The surface this nanobody covers on its target, a MarR transcriptional regulator from an unclassified Carnobacterium, is built mostly from helices, with a few loop residues between them. It mixes nonpolar side chains, including a tryptophan, with serines, lysines, a glutamine and many glutamates.

Target sequence: MNTNNYFLSFRTAVVSKKMHLFVMRQLAPLDITPEQWAVLSAIKETENTSQRILAELTEKDRPTVNRIMDVLLRKELVKKCVDEKDRRKTIISLTELGIKKIEAISLVIKKALTEMFKGLTESEIEHFLSTLQLIEKNIEE

Starting nanobody: QLQLVESGGGLVQAGGSMRLSCAASRNFGNGQSGWHRQAPGKQRELVAKIFMSEDDYADSVKGRFTISRDNTKNTVYLQMNSLKVEDTAVYYCAAILSNSGDTYWGQGTQVTVSS

A model of the two together, with the target as the first chain:
Amino acid sequence: MNTNNYFLSFRTAVVSKKMHLFVMRQLAPLDITPEQWAVLSAIKETENTSQRILAELTEKDRPTVNRIMDVLLRKELVKKCVDEKDRRKTIISLTELGIKKIEAISLVIKKALTEMFKGLTESEIEHFLSTLQLIEKNIEE
Amino acid sequence: QLQLVESGGGLVQAGGSMRLSCAASRNFGNGQSGWHRQAPGKQRELVAKIFMSEDDYADSVKGRFTISRDNTKNTVYLQMNSLKVEDTAVYYCAAILSNSGDTYWGQGTQVTVSS
């Protein structure tokens, strides 16, 4: 029955938005968005990085990374330094406040994801991912 | 186009430690990285995974194994402590790229834990 697949497509879009909003609400007391969290995480995993490298790692365009970076700088979670060997280069790293913020965010995210997927087995979660991958492959042609 | 090469496996006594490495031919993007293992006669099972600094582990390895990622070296690590004979398996590195959804596997490295 093909009408169930249309409803499923609609439900998927609705649930995806609700999942994003749920995470946003959990992070709101920490004054951080999921997009800002993604960039912070990339900086943690890439010591002394740059805006170009962050754009590649997060697969976001440079203007988007720059906008997020400006917010993180204003919040004093990250810092910029010039490269001593190439003064045209900017090095980006976490501040002490940034490190503490990442730790707090990680606890909130872990709790939020535990609640979001409560009642699902690991097998069900892995199957869901595989299903999404197949759907994605079918529509990218 | 992403190639993954595991290293660091071998023979180790029960109770010992070992660190596996998985080198990627280019950066992972902001994707999910993980380790799976397959013991003789068993199906491949997830051991550990990491995405945006959030790690997760199979119940059988919690507290003993630690996954980490160093994007400057395009490398994912699995630190295995307090090894048990039942940890004997071929360990495979896996990556799922976030934008394409493509999954890549390494060829595996043997870990053998003797009593």

Numbering runs sequentially along each chain and follows no antibody scheme. Structures and outcomes are computed, not measured: each effect reflects how a structure prediction model scores the interface.

At the start, the binder's CDR1 rests on target L57, while CDR2 meets target W37, A38, S41, E45, S106, I109 and K110. Framework residues cover target E45 and T46, and CDR3 reaches target E59, L129 and Q133. Each mutant is built on, and compared with, the working design, meaning the highest-ranked sequence so far.

T103V is predicted to weaken binding greatly. In CDR3, the binder's threonine hydrogen-bonds to target Q133, and with valine the model finds no reliable placement for the nanobody. Valine has nearly the same shape but carries a methyl in place of the hydroxyl, which suggests that the hydrogen bond is what matters.

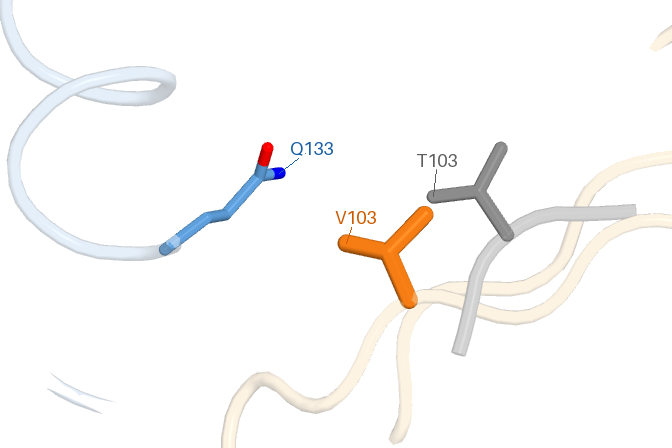
T103V beside target Q133, with the old side chain in gray, the new one in orange and the target's residues in blue. Here and below, any dashes link polar atoms that lie close in one sampled model; the text counts only contacts that most of the models share.

I96M ranks lower. This CDR3 isoleucine lies against target L129, whereas the methionine mutant has an uncertain binding geometry. A longer, more flexible chain may support the loop less well than a branched one.

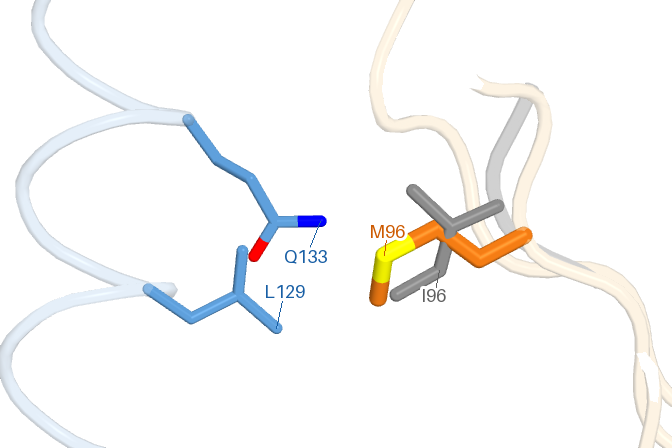
I96M with target L129 and Q133.

N99R is expected to help, and it enters the working design. The CDR3 asparagine hydrogen-bonds to target E59 through both side chain and backbone. Arginine keeps only the packing, and binder S53 also loses its hydrogen bond to target S41. The contacts therefore do not explain the gain, although a positive charge plausibly suits this acidic neighborhood.

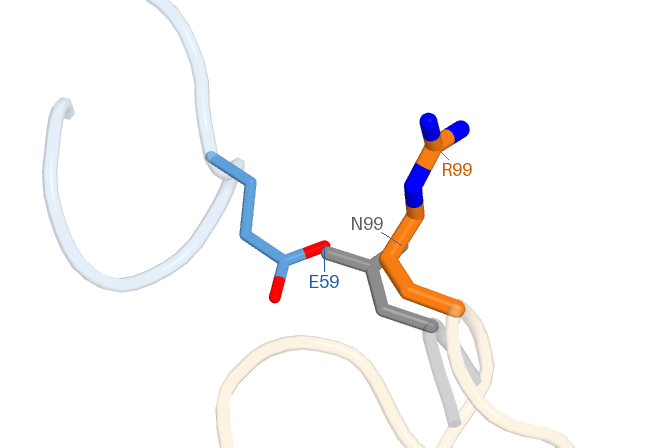
N99R next to target E59.

With M52Y, predicted binding is much weaker. The methionine, in CDR2, nestles against target W37 and A38 while its backbone hydrogen-bonds to target S41. Tyrosine yields no trustworthy complex, perhaps because a rigid ring cannot fit where methionine can bend.

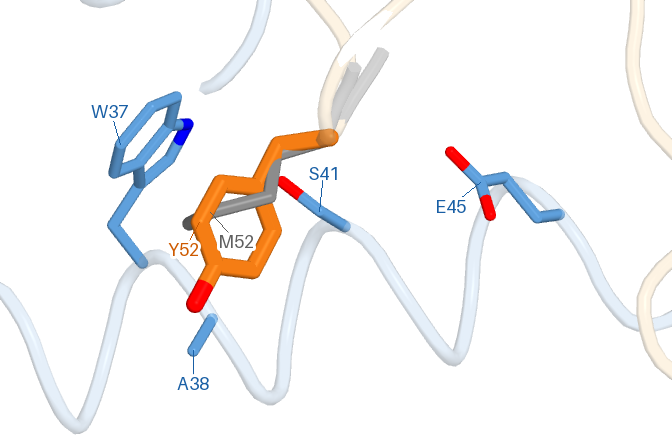
M52Y among target W37, A38, S41 and E45.

D55L is inferior by the score. The CDR2 aspartate holds target K110 with a salt bridge and a backbone hydrogen bond, while leucine makes no lasting contact. The neighbors shift too: binder M52 loses its backbone bond to target S41, and binder S53 trades its bonds to target E45 for one to W37. A nonpolar side chain here appears to unsettle the loop.

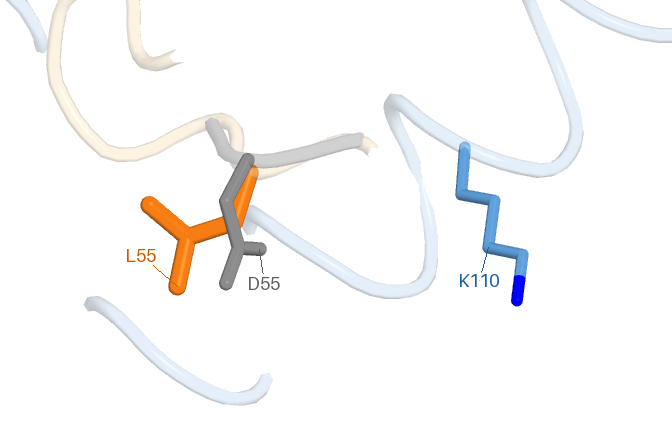
D55L near target K110.

S53G is expected to hurt. Glycine preserves this CDR2 position's backbone hydrogen bond to target E45 but lacks the hydroxyl that also bonds to it. Salt bridges from binder E54 to target K110 and from binder R69 to target E45 disappear as well. Both the missing hydroxyl and a looser backbone could contribute.

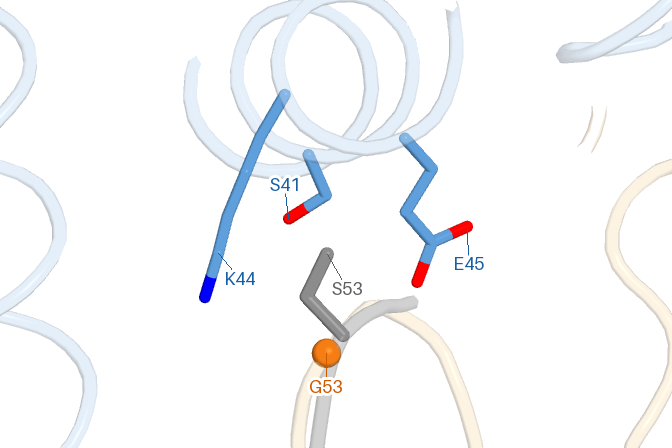
S53G with target S41, K44 and E45.

M52F ranks far lower. The binder's methionine fits against target W37 and A38, but the phenylalanine mutant cannot be placed with confidence. Since phenylalanine is tyrosine without the hydroxyl, the bulky ring is the likely problem in both mutants.

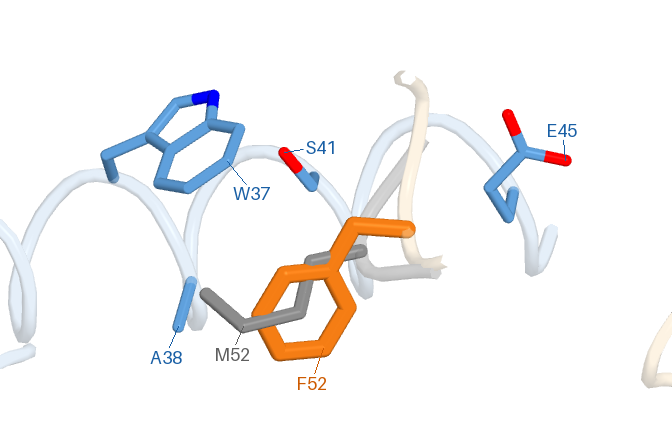
M52F among target W37, A38, S41 and E45.

N27D is predicted to weaken binding. In the working design this CDR1 asparagine only grazes target L57, yet aspartate leaves the pose in doubt. So faint a contact explains little. One possibility is that added negative charge is unwelcome near a glutamate-rich surface.

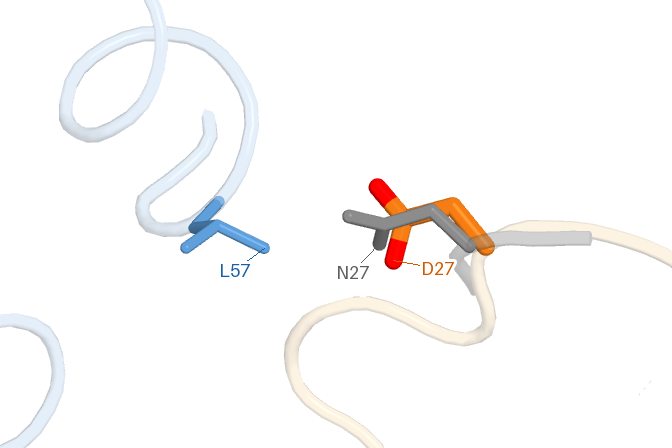
N27D beside target L57.

D55Y+S98R is far inferior by the score. Beforehand, binder D55 pairs with target K110 and binder S98, in CDR3, brushes target E59. Afterward, no dependable arrangement emerges. Both swaps add bulk and change charge, and neither is tested alone, so the loss cannot be assigned to either.

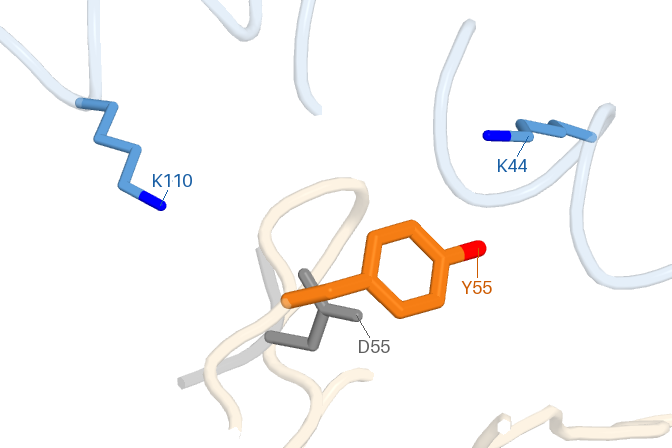
D55Y with target K44 and K110.

E54I is predicted to strengthen binding and is carried forward. The CDR2 glutamate lies against target W37, S106 and I109, with a hydrogen bond to S106 and a salt bridge to K110. Isoleucine gives up those polar bonds and packs against all of these residues. The likely lesson is that this patch is mainly hydrophobic: a tryptophan, an isoleucine and the hydrocarbon stem of a lysine. Burying a carboxylate there may cost more in lost hydration than its bonds repay.

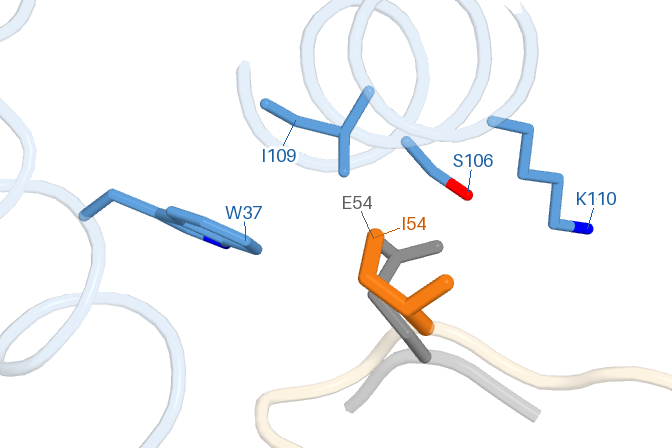
E54I among target W37, S106, I109 and K110.

I96T+G101K leaves the ranking essentially unchanged and is not kept. At binder position 96, threonine skims target L129 and Q133 just as isoleucine does. Further along CDR3, lysine replaces the glycine's backbone hydrogen bond to target Q133 with packing on target E136 and K137 and a salt bridge to E140. Binder N30 also gains contact with target T58. Gains and losses may cancel, so a busier interface need not rank higher.

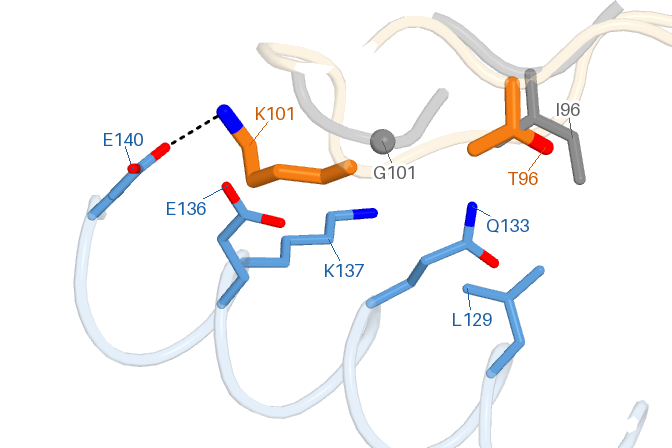
I96T+G101K with target L129, Q133, E136, K137 and E140.

L97T+D102R ranks higher, and both CDR3 swaps join the working design. Binder position 97 has no persistent contact as leucine or threonine, and position 102 merely moves from the fringe of target K137 to that of Q133. Direct contacts do not account for the result. Reversing a negative charge near target E136 and E140 could help, as could replacing a possibly exposed leucine, but the pair does not separate these ideas.

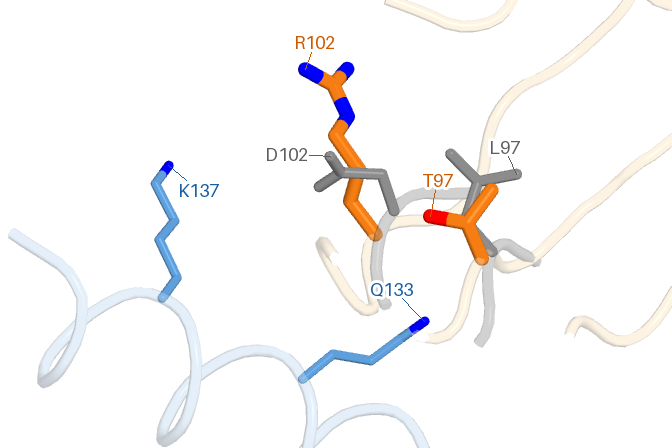
L97T+D102R near target Q133 and K137.

For S98A+G101R, predicted binding is weaker. Alanine removes the hydrogen bond from binder S98 to target E59, and arginine forfeits the backbone bond from binder G101 to target Q133. In return, the arginine lies along target E136 and K137 and forms salt bridges with E140 and E141, while binder I96 settles on target L129. Exposed salt bridges are often worth little and apparently do not compensate here, though either swap could be responsible.

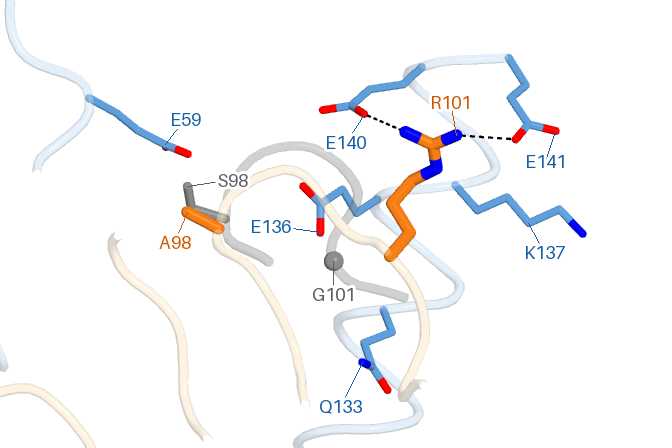
S98A+G101R with target E59, Q133, E136, K137, E140 and E141.

S100G makes no appreciable difference to the score, so serine stays. That CDR3 serine has only glancing contact with target E136 and E140. Glycine adds a backbone hydrogen bond to E140, and binder I96 gains packing on target L129. Extra loop flexibility may offset these additions.

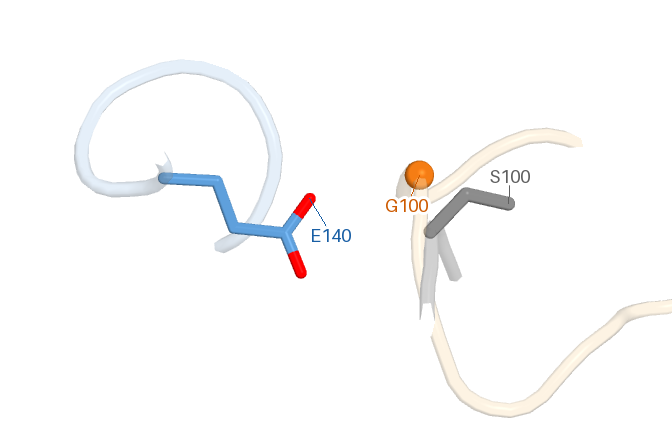
S100G beside target E140.

D55S ranks about level with the working design, which keeps its aspartate. The salt bridge to target K110 gives way to a backbone hydrogen bond with the same lysine. Set beside D55L, this suggests that a small polar residue matters more than the charge, at least with binder I54 in place.

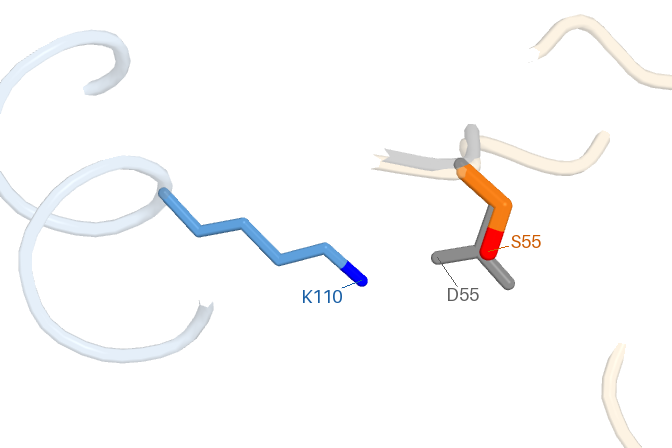
D55S near target K110.

With R99K, predicted binding is about the same, and the arginine remains. Either binder side chain hovers at the edge of target E59, E136 and E140. Their equivalence fits a general electrostatic attraction better than a bond specific to arginine.

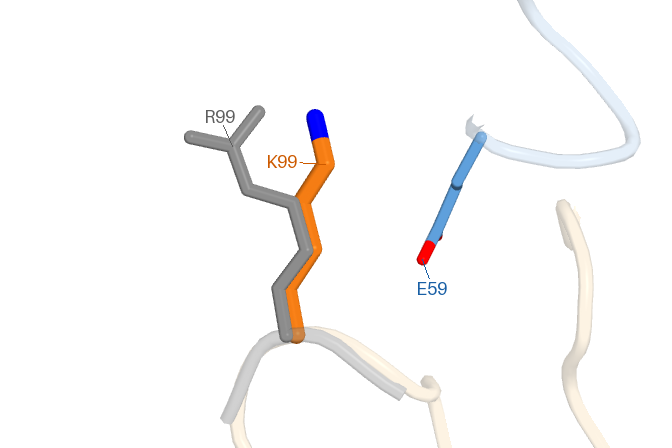
R99K next to target E59.

M52V is expected to hurt and is set aside. Valine retains the packing on target W37 and the backbone hydrogen bond to S41, but loses the contact with target A38 and the backbone bond to W37. Binder S53 gains a hydrogen bond to target E45 without rescuing the mutant. Valine seems too short for a space where the aromatic rings seem too bulky.

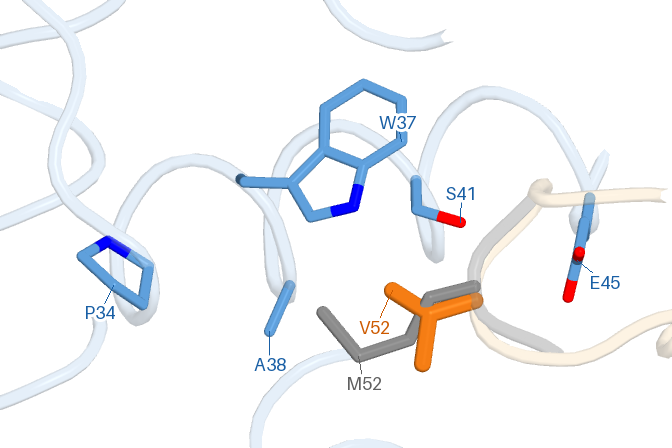
M52V among target P34, W37, A38, S41 and E45.

The top-ranked variant of the series is E54I+L97T+N99R+D102R. It ranks far above the starting nanobody, and its interface is predicted with confidence.

Final sequence: QLQLVESGGGLVQAGGSMRLSCAASRNFGNGQSGWHRQAPGKQRELVAKIFMSIDDYADSVKGRFTISRDNTKNTVYLQMNSLKVEDTAVYYCAAITSRSGRTYWGQGTQVTVSS

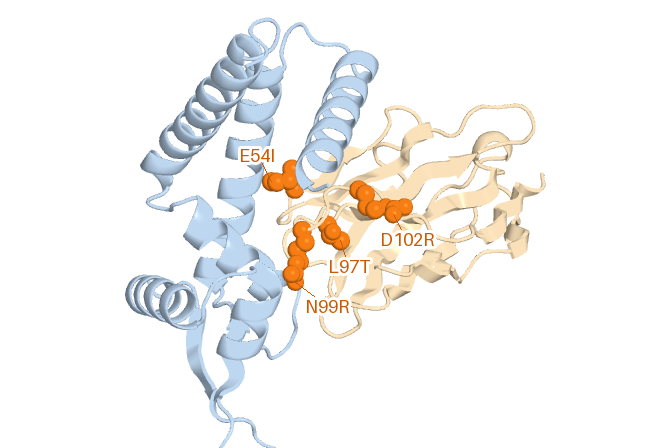
The whole final complex, with the target in pale blue, the binder in pale orange and the side chains that differ from the start as orange spheres.

Against this target, the predictions favor a CDR2 with a closely fitted nonpolar center: methionine at binder position 52 against target W37 and A38, and isoleucine at 54 against target W37, S106, I109 and K110. Around that center they favor small polar residues, with serine at 53 near target S41 and E45, and aspartate or serine at 55 facing target K110. Binder N30, R69, N71 and T72 add modelled contacts around target E45, T46 and T58, though no mutant tests those positions.

In CDR3, the predictions favor keeping the hydroxyl of binder T103 on target Q133. Less certainly, they favor the hydrogen bond from binder S98 to target E59 and give no reason to replace binder G101. A positive residue suits binder position 99, and threonine at 97 with arginine at 102 is favored as a pair. The swaps to avoid, by these predictions, are aromatic rings or valine at 52, glycine at 53, leucine at 55, aspartate at 27, methionine at 96 and valine at 103.